The target is a winged helix DNA-binding domain-containing protein from Actinomycetes.

Target sequence: MARRMLCGMRHLKDDELVPALSAELGEELRAAAYARVDTVLGPARMLSPLGNYLIARPAARAAAHRITERTDVPLDAAMILGVTADALHVWRADPMLNRVGEHVGQVALDRITDLTVTPGRSWQQVTIVLVGGEKIEIEGRGAAHLLAAAYRESRAG

Starting nanobody (the binder), numbered sequentially along the chain: QVQLQESGGGLVQAGGSLRLSCTVSGRTFNIYVVGWFRQAAGKGREFVAAMRWLRGKTYHTDSVKGRFTISKDSAKNTMYLQMNSLKPEDTAVYYCAHRGPSRRSSDPESYKNWGQGTQVTVSS

Folding the sequences together gives this model.
């Protein structure tokens, strides 16, 4: 089951995301970053590999599923976020292995009223505000701060 | 969990017109490209036309360019294929299908889910 989820996996470093995924889409990504659903079970994630496997990872998957059901924004527990001129795109991914899987879906930027990234050392808080006021709070790394700039550029055009 | 349903097929005289519909239901955020294929008796499925679901960019095979137009009604989650100047060689079962991003947009193997098809018959 897990190996099927990563079918077509590519090893991509953070700085390879934009060129590789732009080529896949056939259009320019203005920014892309590894991202993950932030869990409230932080201590459980620090316990051990077994604790992370049995508790933290299933909790993140459940949280991603609930957000997707509530908002109709296609999230995964671990993913790539990418911004084009008109959409936020999501790919399955494994940030720990720098592997990128299948494209999951997209959401039009006109459904998003704000996208901000709060700086951090490693994982940065990404906040997406939807039409209607609902907020999605997740984490991104690497060039995640450029997602906010890309969003603003796409909405100005 | 994306479901596709074609409608609008039928019998038409050469030179006539038909409009096919493909209604999409389920998790529409999984839709990236929606396309039309056709299969004549005894032949494989061949690409006809496709469009980007969100942005409306369209693609057509050469044999239908200028005669067929693909469009979408976002409020109804329905894609259309307007077929004009129909010829007997356009006779086929027409299918709609969807796919994710891919460099090979005309390859039926790259499409994930398919409708059941609608018959178009063009008489001379």
């Amino acid at each position: 089951m897990a190996r099927r989820m990563l079918c077509g996996m590519r090893h991509l470093k953070d700085d390879e995301l934009v060129p590789a995924l732009s080529a896949e889409l056939g259009e320019e990504l203005r920014a892309a970053a590894y991202a993950r659903v932030d869990t409230v079970l932080g201590p459980a994630r620090m316990l051990s590999p077994l604790g992370n496997y049995l508790i933290a990872r299933p909790a993140a998957r459940a949280a991603a599923h609930r957000i997707t059901e509530r908002t109709d924004v296609p999230l995964d527990a671990a993913m790539i976020l990418g911004v084009t001129a008109d959409a936020l795109h999501v790919w399955r991914a494994d940030p720990m292995l720098n592997r990128v899987g299948e494209h999951v879906g997209q959401v039009a930027l006109d459904r998003i009223t704000d996208l901000t990234v709060t700086p951090g050392r490693s994982w940065q808080q990404v906040t997406i505000v939807l039409v209607g006021g609902e907020k999605i709070e997740i984490e991104g790394r690497g060039a995640a701060h450029l997602l906010a700039a890309a969003y603003r550029e796409s909405r100005a055009g | 969990q994306v479901q596709l349903q074609e409608s609008g097929g039928g019998l038409v005289q050469a030179g006539g017109s038909l409009r096919l519909s493909c209604t999409v239901s389920g998790r529409t955020f999984n839709i990236y490209v929606v396309g039309w294929f056709r299969q004549a008796a005894g032949k494989g499925r061949e690409f006809v036309a496709a469009m980007r679901w969100l942005r409306g960019k369209t693609y057509h095979t050469d044999s239908v360019k200028g005669r067929f137009t693909i469009s979408k009604d976002s409020a109804k989650n329905t894609m259309y294929l307007q077929m004009n100047s129909l010829k007997p060689e356009d006779t086929a079962v027409y299918y709609c299908a969807h796919r994710g991003p891919s460099r090979r947009s005309s390859d039926p193997e790259s499409y994930k889910n398919w409708g059941q098809g609608t018959q178009v018959t063009v008489s001379s």

All structures and effects on binding described here are a model's predictions, presumably reasonable but not measured.

## Candidate 1: L54F

Binder L54, in CDR2, rests against Q106 and A108 on a target strand. Replacing it with phenylalanine sends computed binding sharply down, so the starting design remains the running best. The variant has no reliable docking position, possibly because the aromatic ring is too bulky for this site.

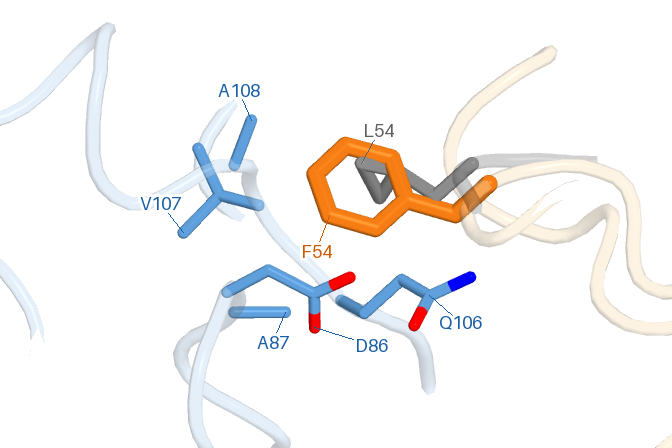
L54F near target D86, A87 and Q106 to A108, with the old side chain gray, the new one orange and target residues blue. Throughout, dashed lines are the polar contacts of just the one model drawn; some don't hold up in repeat predictions, and the text doesn't count them.

## Candidate 2: Y32N

Y32, in CDR1, lies against target L25 and H89 and hydrogen-bonds to the L25 backbone. Asparagine here is predicted to be strongly deleterious and is dropped. No dependable complex emerges; a short amide probably supplies neither the ring's surface nor the hydroxyl's reach.

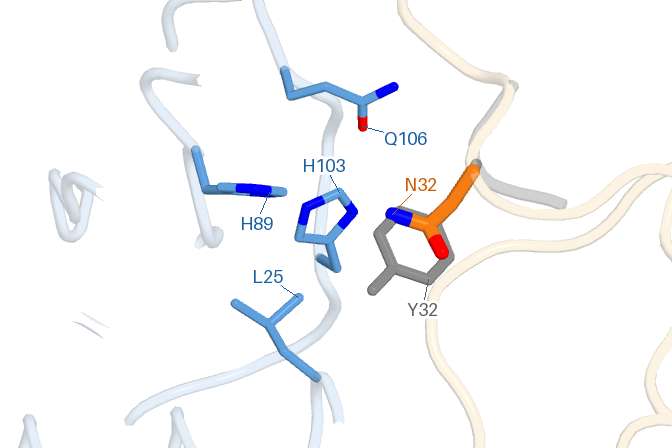
Y32N with target L25, H89, H103 and Q106.

## Candidate 3: R52H

R52, in CDR2, forms a salt bridge with E27 in a target loop. Histidine is predicted to be roughly neutral, and the running best stands. H52 makes no lasting contact, and binder R55 also loses its salt bridge to target D86. The contacts do not explain why these losses cost so little.

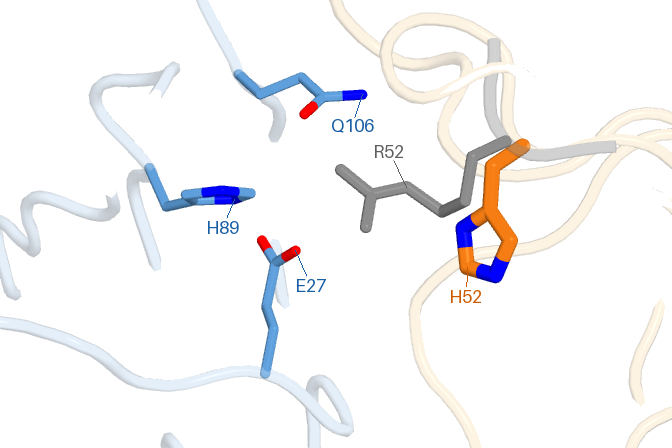
R52H with target E27, H89 and Q106.

## Candidate 4: I31Q

I31, in CDR1, hydrogen-bonds through its backbone to target Q106. With glutamine, computed binding falls steeply and the replacement is rejected. The variant cannot be placed with confidence. Glutamine has the same backbone, so the isoleucine side chain may be needed to shape the loop.

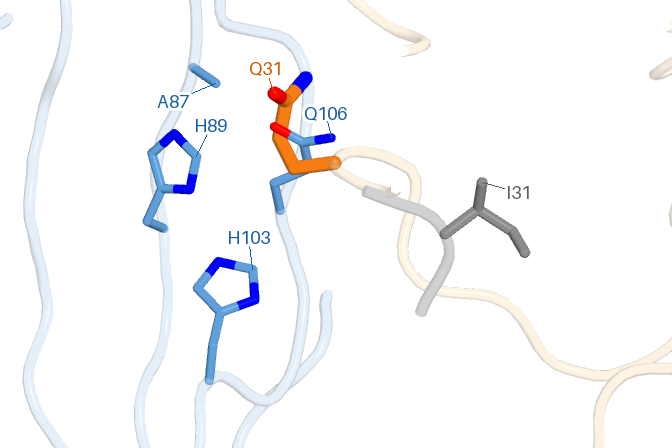
I31Q, overlaid on the earlier design's pose, with target A87, H89, H103 and Q106.

## Candidate 5: R27S, R52K, P101N

Binder R27 (CDR1) and R52 form salt bridges with target E69 and E27, respectively, while P101 (CDR3) sits against target E24, L25 and H103. Together, the replacements are predicted to be highly deleterious, and none is kept. The binding pose becomes uncertain. Lost charge pairing or a looser CDR3 could contribute, but the effects cannot be separated.

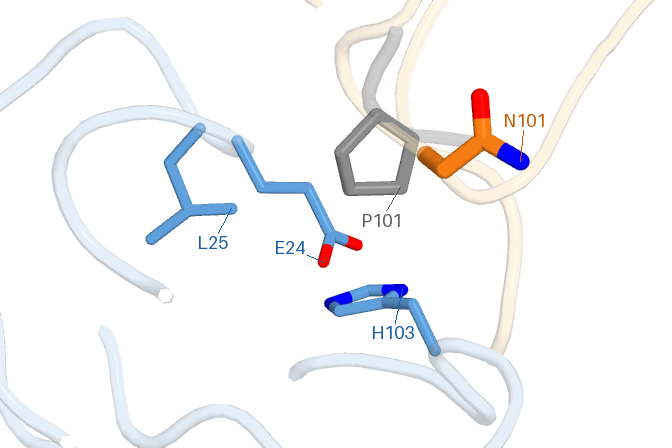
P101N, overlaid on the earlier design's pose, with target E24, L25 and H103.

## Candidate 6: N30F

N30, in CDR1, hydrogen-bonds to the backbone of target V104. Computed binding goes down with phenylalanine, so asparagine stays. No clear pose is found, plausibly because a bulky nonpolar ring cannot take over that hydrogen bond.

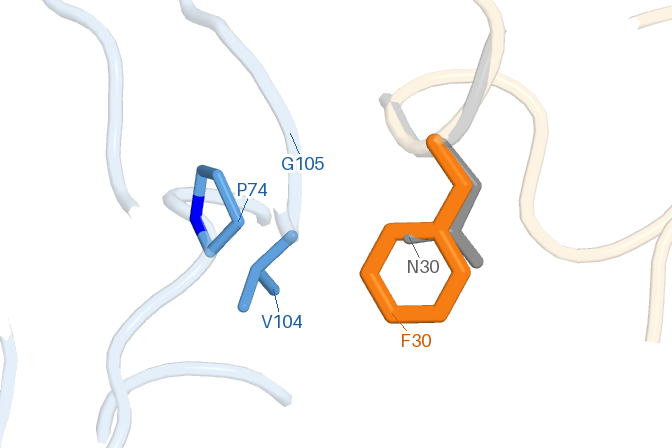
N30F, overlaid on the earlier design's pose, with target P74, V104 and G105.

## Candidate 7: R27N, L54I, R55K

Binder R27 pairs with target E69, L54 touches target Q106 and A108, and R55 pairs with target D86. The combination is predicted to be beneficial and becomes the running best.

N27 has no persistent contact. I54 covers a wider patch, comprising target D86, A87, Q106, V107 and A108, and K55 lies against target E27, forming a salt bridge with it. A better CDR2 fit may outweigh the lost E69 pairing, although this candidate cannot apportion the credit.

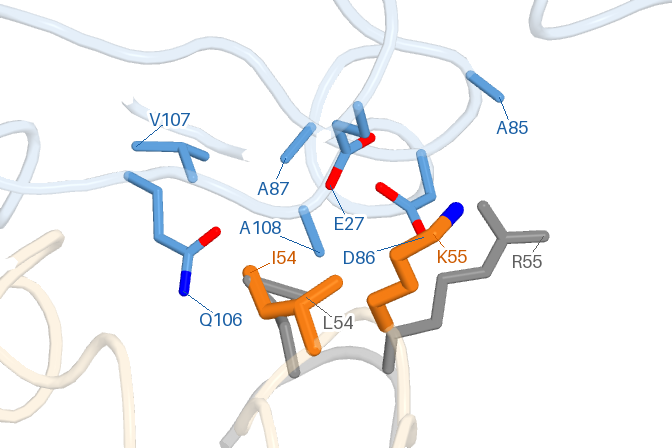
L54I and R55K with target E27, D86, A87 and Q106 to A108.

## Candidate 8: I54L

Binder I54 covers target D86, A87 and Q106 to A108, and this replacement restores the original leucine. Computed binding drops sharply, and isoleucine is retained. The revertant has no trustworthy pose. Because the residues are isomers, shape is the likely cause: in this background, branching next to the backbone appears to suit the target's strands better.

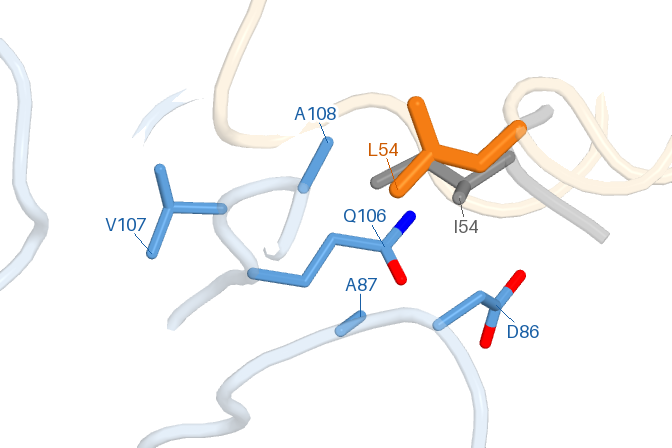
I54L with target D86, A87 and Q106 to A108.

## Candidate 9: N27R

Binder N27, which has no stable target contact, is returned to arginine. Computed binding goes up, making this the running best. R27 regains its salt bridge to E69 on a target helix, presumably through its length and positive charge. This suggests that candidate 7 gained despite R27N.

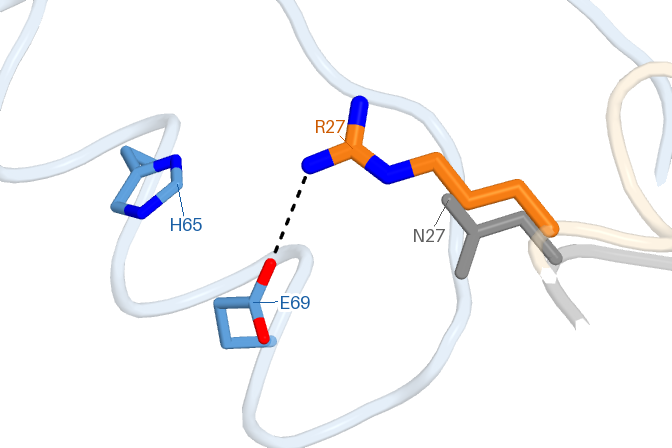
N27R with target H65 and E69.

## Candidate 10: R52S

Binder R52, salt-bridged to target E27, is replaced by serine. The change is predicted to be deleterious and is not adopted. S52 holds no contact with the target, probably being too short to reach the glutamate. The neutral result for histidine came with a different CDR2, so the value of this salt bridge may depend on its neighbours.

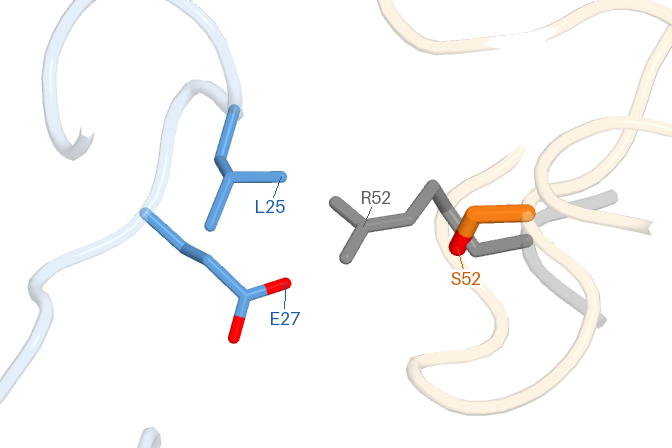
R52S with target L25 and E27.

## Candidate 11: S102I

S102, in CDR3, only grazes target E24. Isoleucine brings computed binding down, leaving the running best unchanged. I102 finds no regular contact, although binder R52 gains a hydrogen bond to the target L25 backbone. The contacts leave the decline unexplained; a nonpolar group may be poorly suited to this spot near a glutamate.

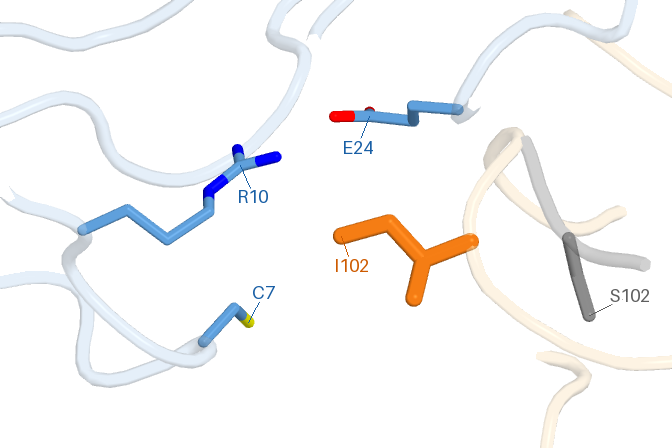
S102I with target C7, R10 and E24.

## Candidate 12: F29T, R52H, R103Y

F29, in CDR1, lies against target T68, D72 and P74 and shares a backbone-to-backbone hydrogen bond with target Q106. Binder R52 pairs with target E27, and binder R103, in CDR3, has no sustained contact. The set is predicted to be strongly deleterious and is discarded. No convincing pose results, and the loss cannot be assigned to any one replacement.

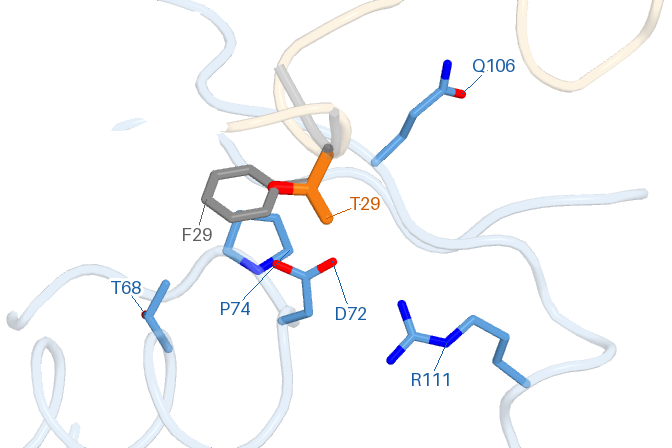
F29T, overlaid on the earlier design's pose, with target T68, D72, P74, Q106 and R111.

## Candidate 13: R52Q

Glutamine replaces binder R52, the salt-bridge partner of target E27. Computed binding goes down, and arginine is kept. Q52 merely brushes target L25 and E27. As with serine, an uncharged polar side chain seems a poor substitute for arginine in this version of CDR2.

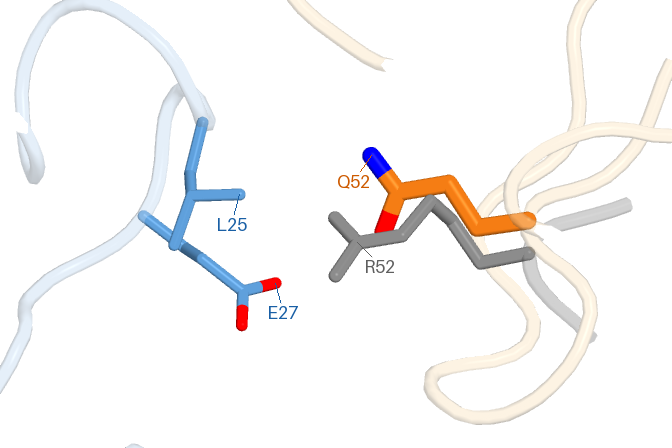
R52Q with target L25 and E27.

## Candidate 14: R52N, I54R, K55R

Binder R52 and K55 pair with target E27, while I54 covers the patch around target A87 and V107. A large fall in computed binding follows these CDR2 replacements, so the running best holds. The docking is unresolved. Earlier single replacements make positions 52 and 54 plausible causes, but neither is isolated here.

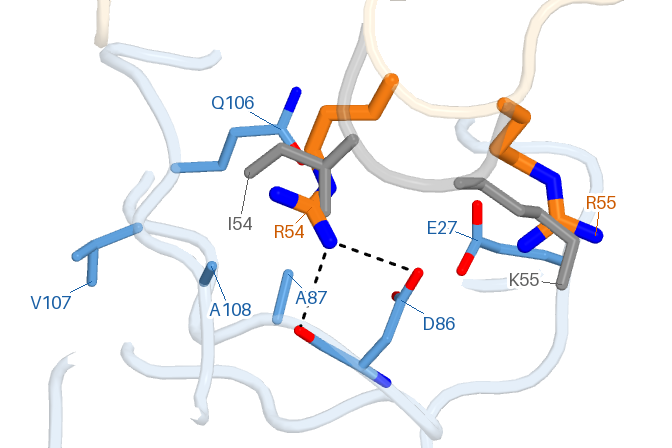
I54R and K55R with target E27, D86, A87 and Q106 to A108.

## Candidate 15: T28H, N30F, P101S

Binder T28, in CDR1, lightly touches target D72; N30 bonds to the target V104 backbone; and P101 rests on target E24, L25 and H103. This combination is predicted to be highly deleterious and is set aside. Its placement on the target is uncertain. N30F was unfavorable alone in the starting design and may contribute, while the other effects remain unknown.

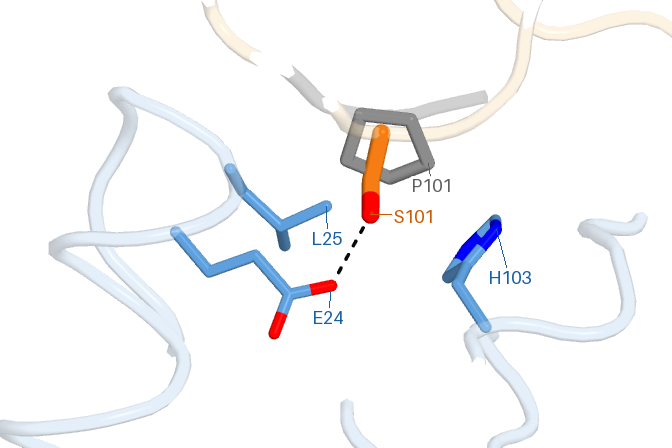
P101S with target E24, L25 and H103.

## Candidate 16: F29T

Threonine alone replaces binder F29, which contacts target T68, D72 and P74 and the Q106 backbone. The replacement is predicted to be beneficial and gives a new running best.

T29 keeps the packing against target D72 and P74 and the backbone bond to Q106, and adds a hydrogen bond to the D72 backbone. Binder R27 now leans on target T68. The small hydroxyl-bearing side chain probably complements the target loop while leaving room for the arginine. The loss in candidate 12 thus likely involved R52H, R103Y or the combination.

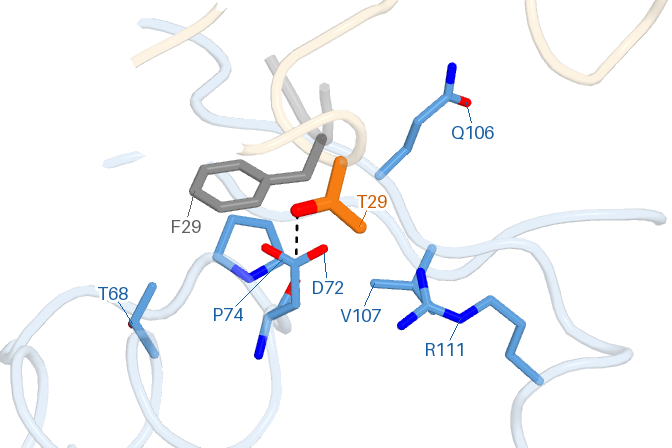
F29T with target T68, D72, P74, Q106, V107 and R111.

## Candidate 17: Y32V

Binder Y32 now contacts target L25, H89 and H103 and still bonds to the L25 backbone. With valine, computed binding goes far down, and tyrosine stays.

V32 only skims target H103 and Q106. Binder R27 loses its contact with target T68, and binder T29 and N30 lose their hydrogen bonds to the target D72 and V104 backbones. Binder R52 gains one to the target L25 backbone, evidently too little to compensate. The tyrosine appears to seat CDR1 as a whole.

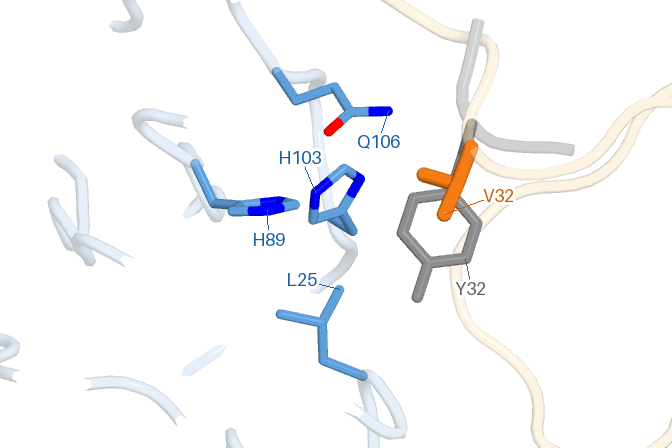
Y32V with target L25, H89, H103 and Q106.

## Candidate 18: I31S

Binder I31, whose backbone bonds to target Q106, is replaced by serine. The predicted effect is strongly deleterious, and the running best is unchanged. No reliable pose remains. The contacts do not explain this, but the similar result with glutamine suggests that a nonpolar side chain supports the loop.

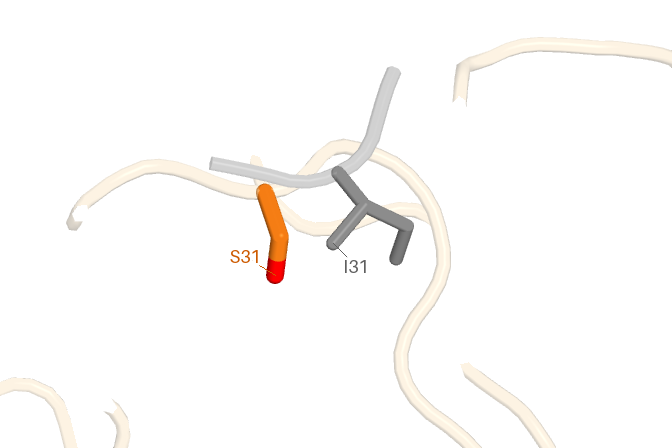
I31S, with no target residue close enough to be drawn.

## Final design and target preferences

The overall best is candidate 16, which carries F29T, L54I and R55K. Its computed binding is far above that of the starting design, and its interface is predicted with confidence.

Final sequence: QVQLQESGGGLVQAGGSLRLSCTVSGRTTNIYVVGWFRQAAGKGREFVAAMRWIKGKTYHTDSVKGRFTISKDSAKNTMYLQMNSLKPEDTAVYYCAHRGPSRRSSDPESYKNWGQGTQVTVSS

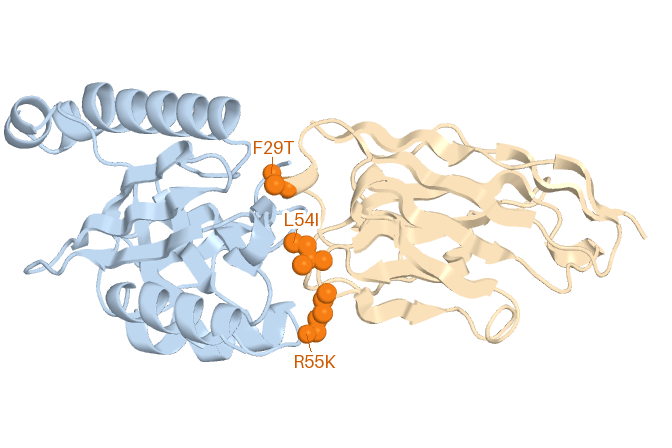
The final complex, with the target pale blue, the binder pale orange and side chains that differ from the start as orange spheres.

The predictions favor a CDR1 that hydrogen-bonds to the target's backbone, with charged contacts alongside. Binder position 27 prefers a long, positive arginine, which in the final design pairs with target E69 and D72. Position 29 favors a small, polar threonine beside target D72 and P74, and position 30 an asparagine directed at the target V104 backbone. Position 31 favors nonpolar isoleucine, and position 32 tyrosine, whose ring and hydroxyl suit target L25, H89 and H103.

In CDR2, the predictions favor isoleucine at 54 against the target strands bearing A87 and V107, flanked by positive R52 and K55 facing target E27. In CDR3, P101 contacts target E24, L25 and H103. The evidence for K55 and P101 is weaker, since neither position was changed alone.

The predictions argue against phenylalanine at binder position 30 or 54, polar residues at 31, small residues at 32 and isoleucine at 102. In the final CDR2, they also disfavor serine or glutamine at 52 and even the conservative return to leucine at 54.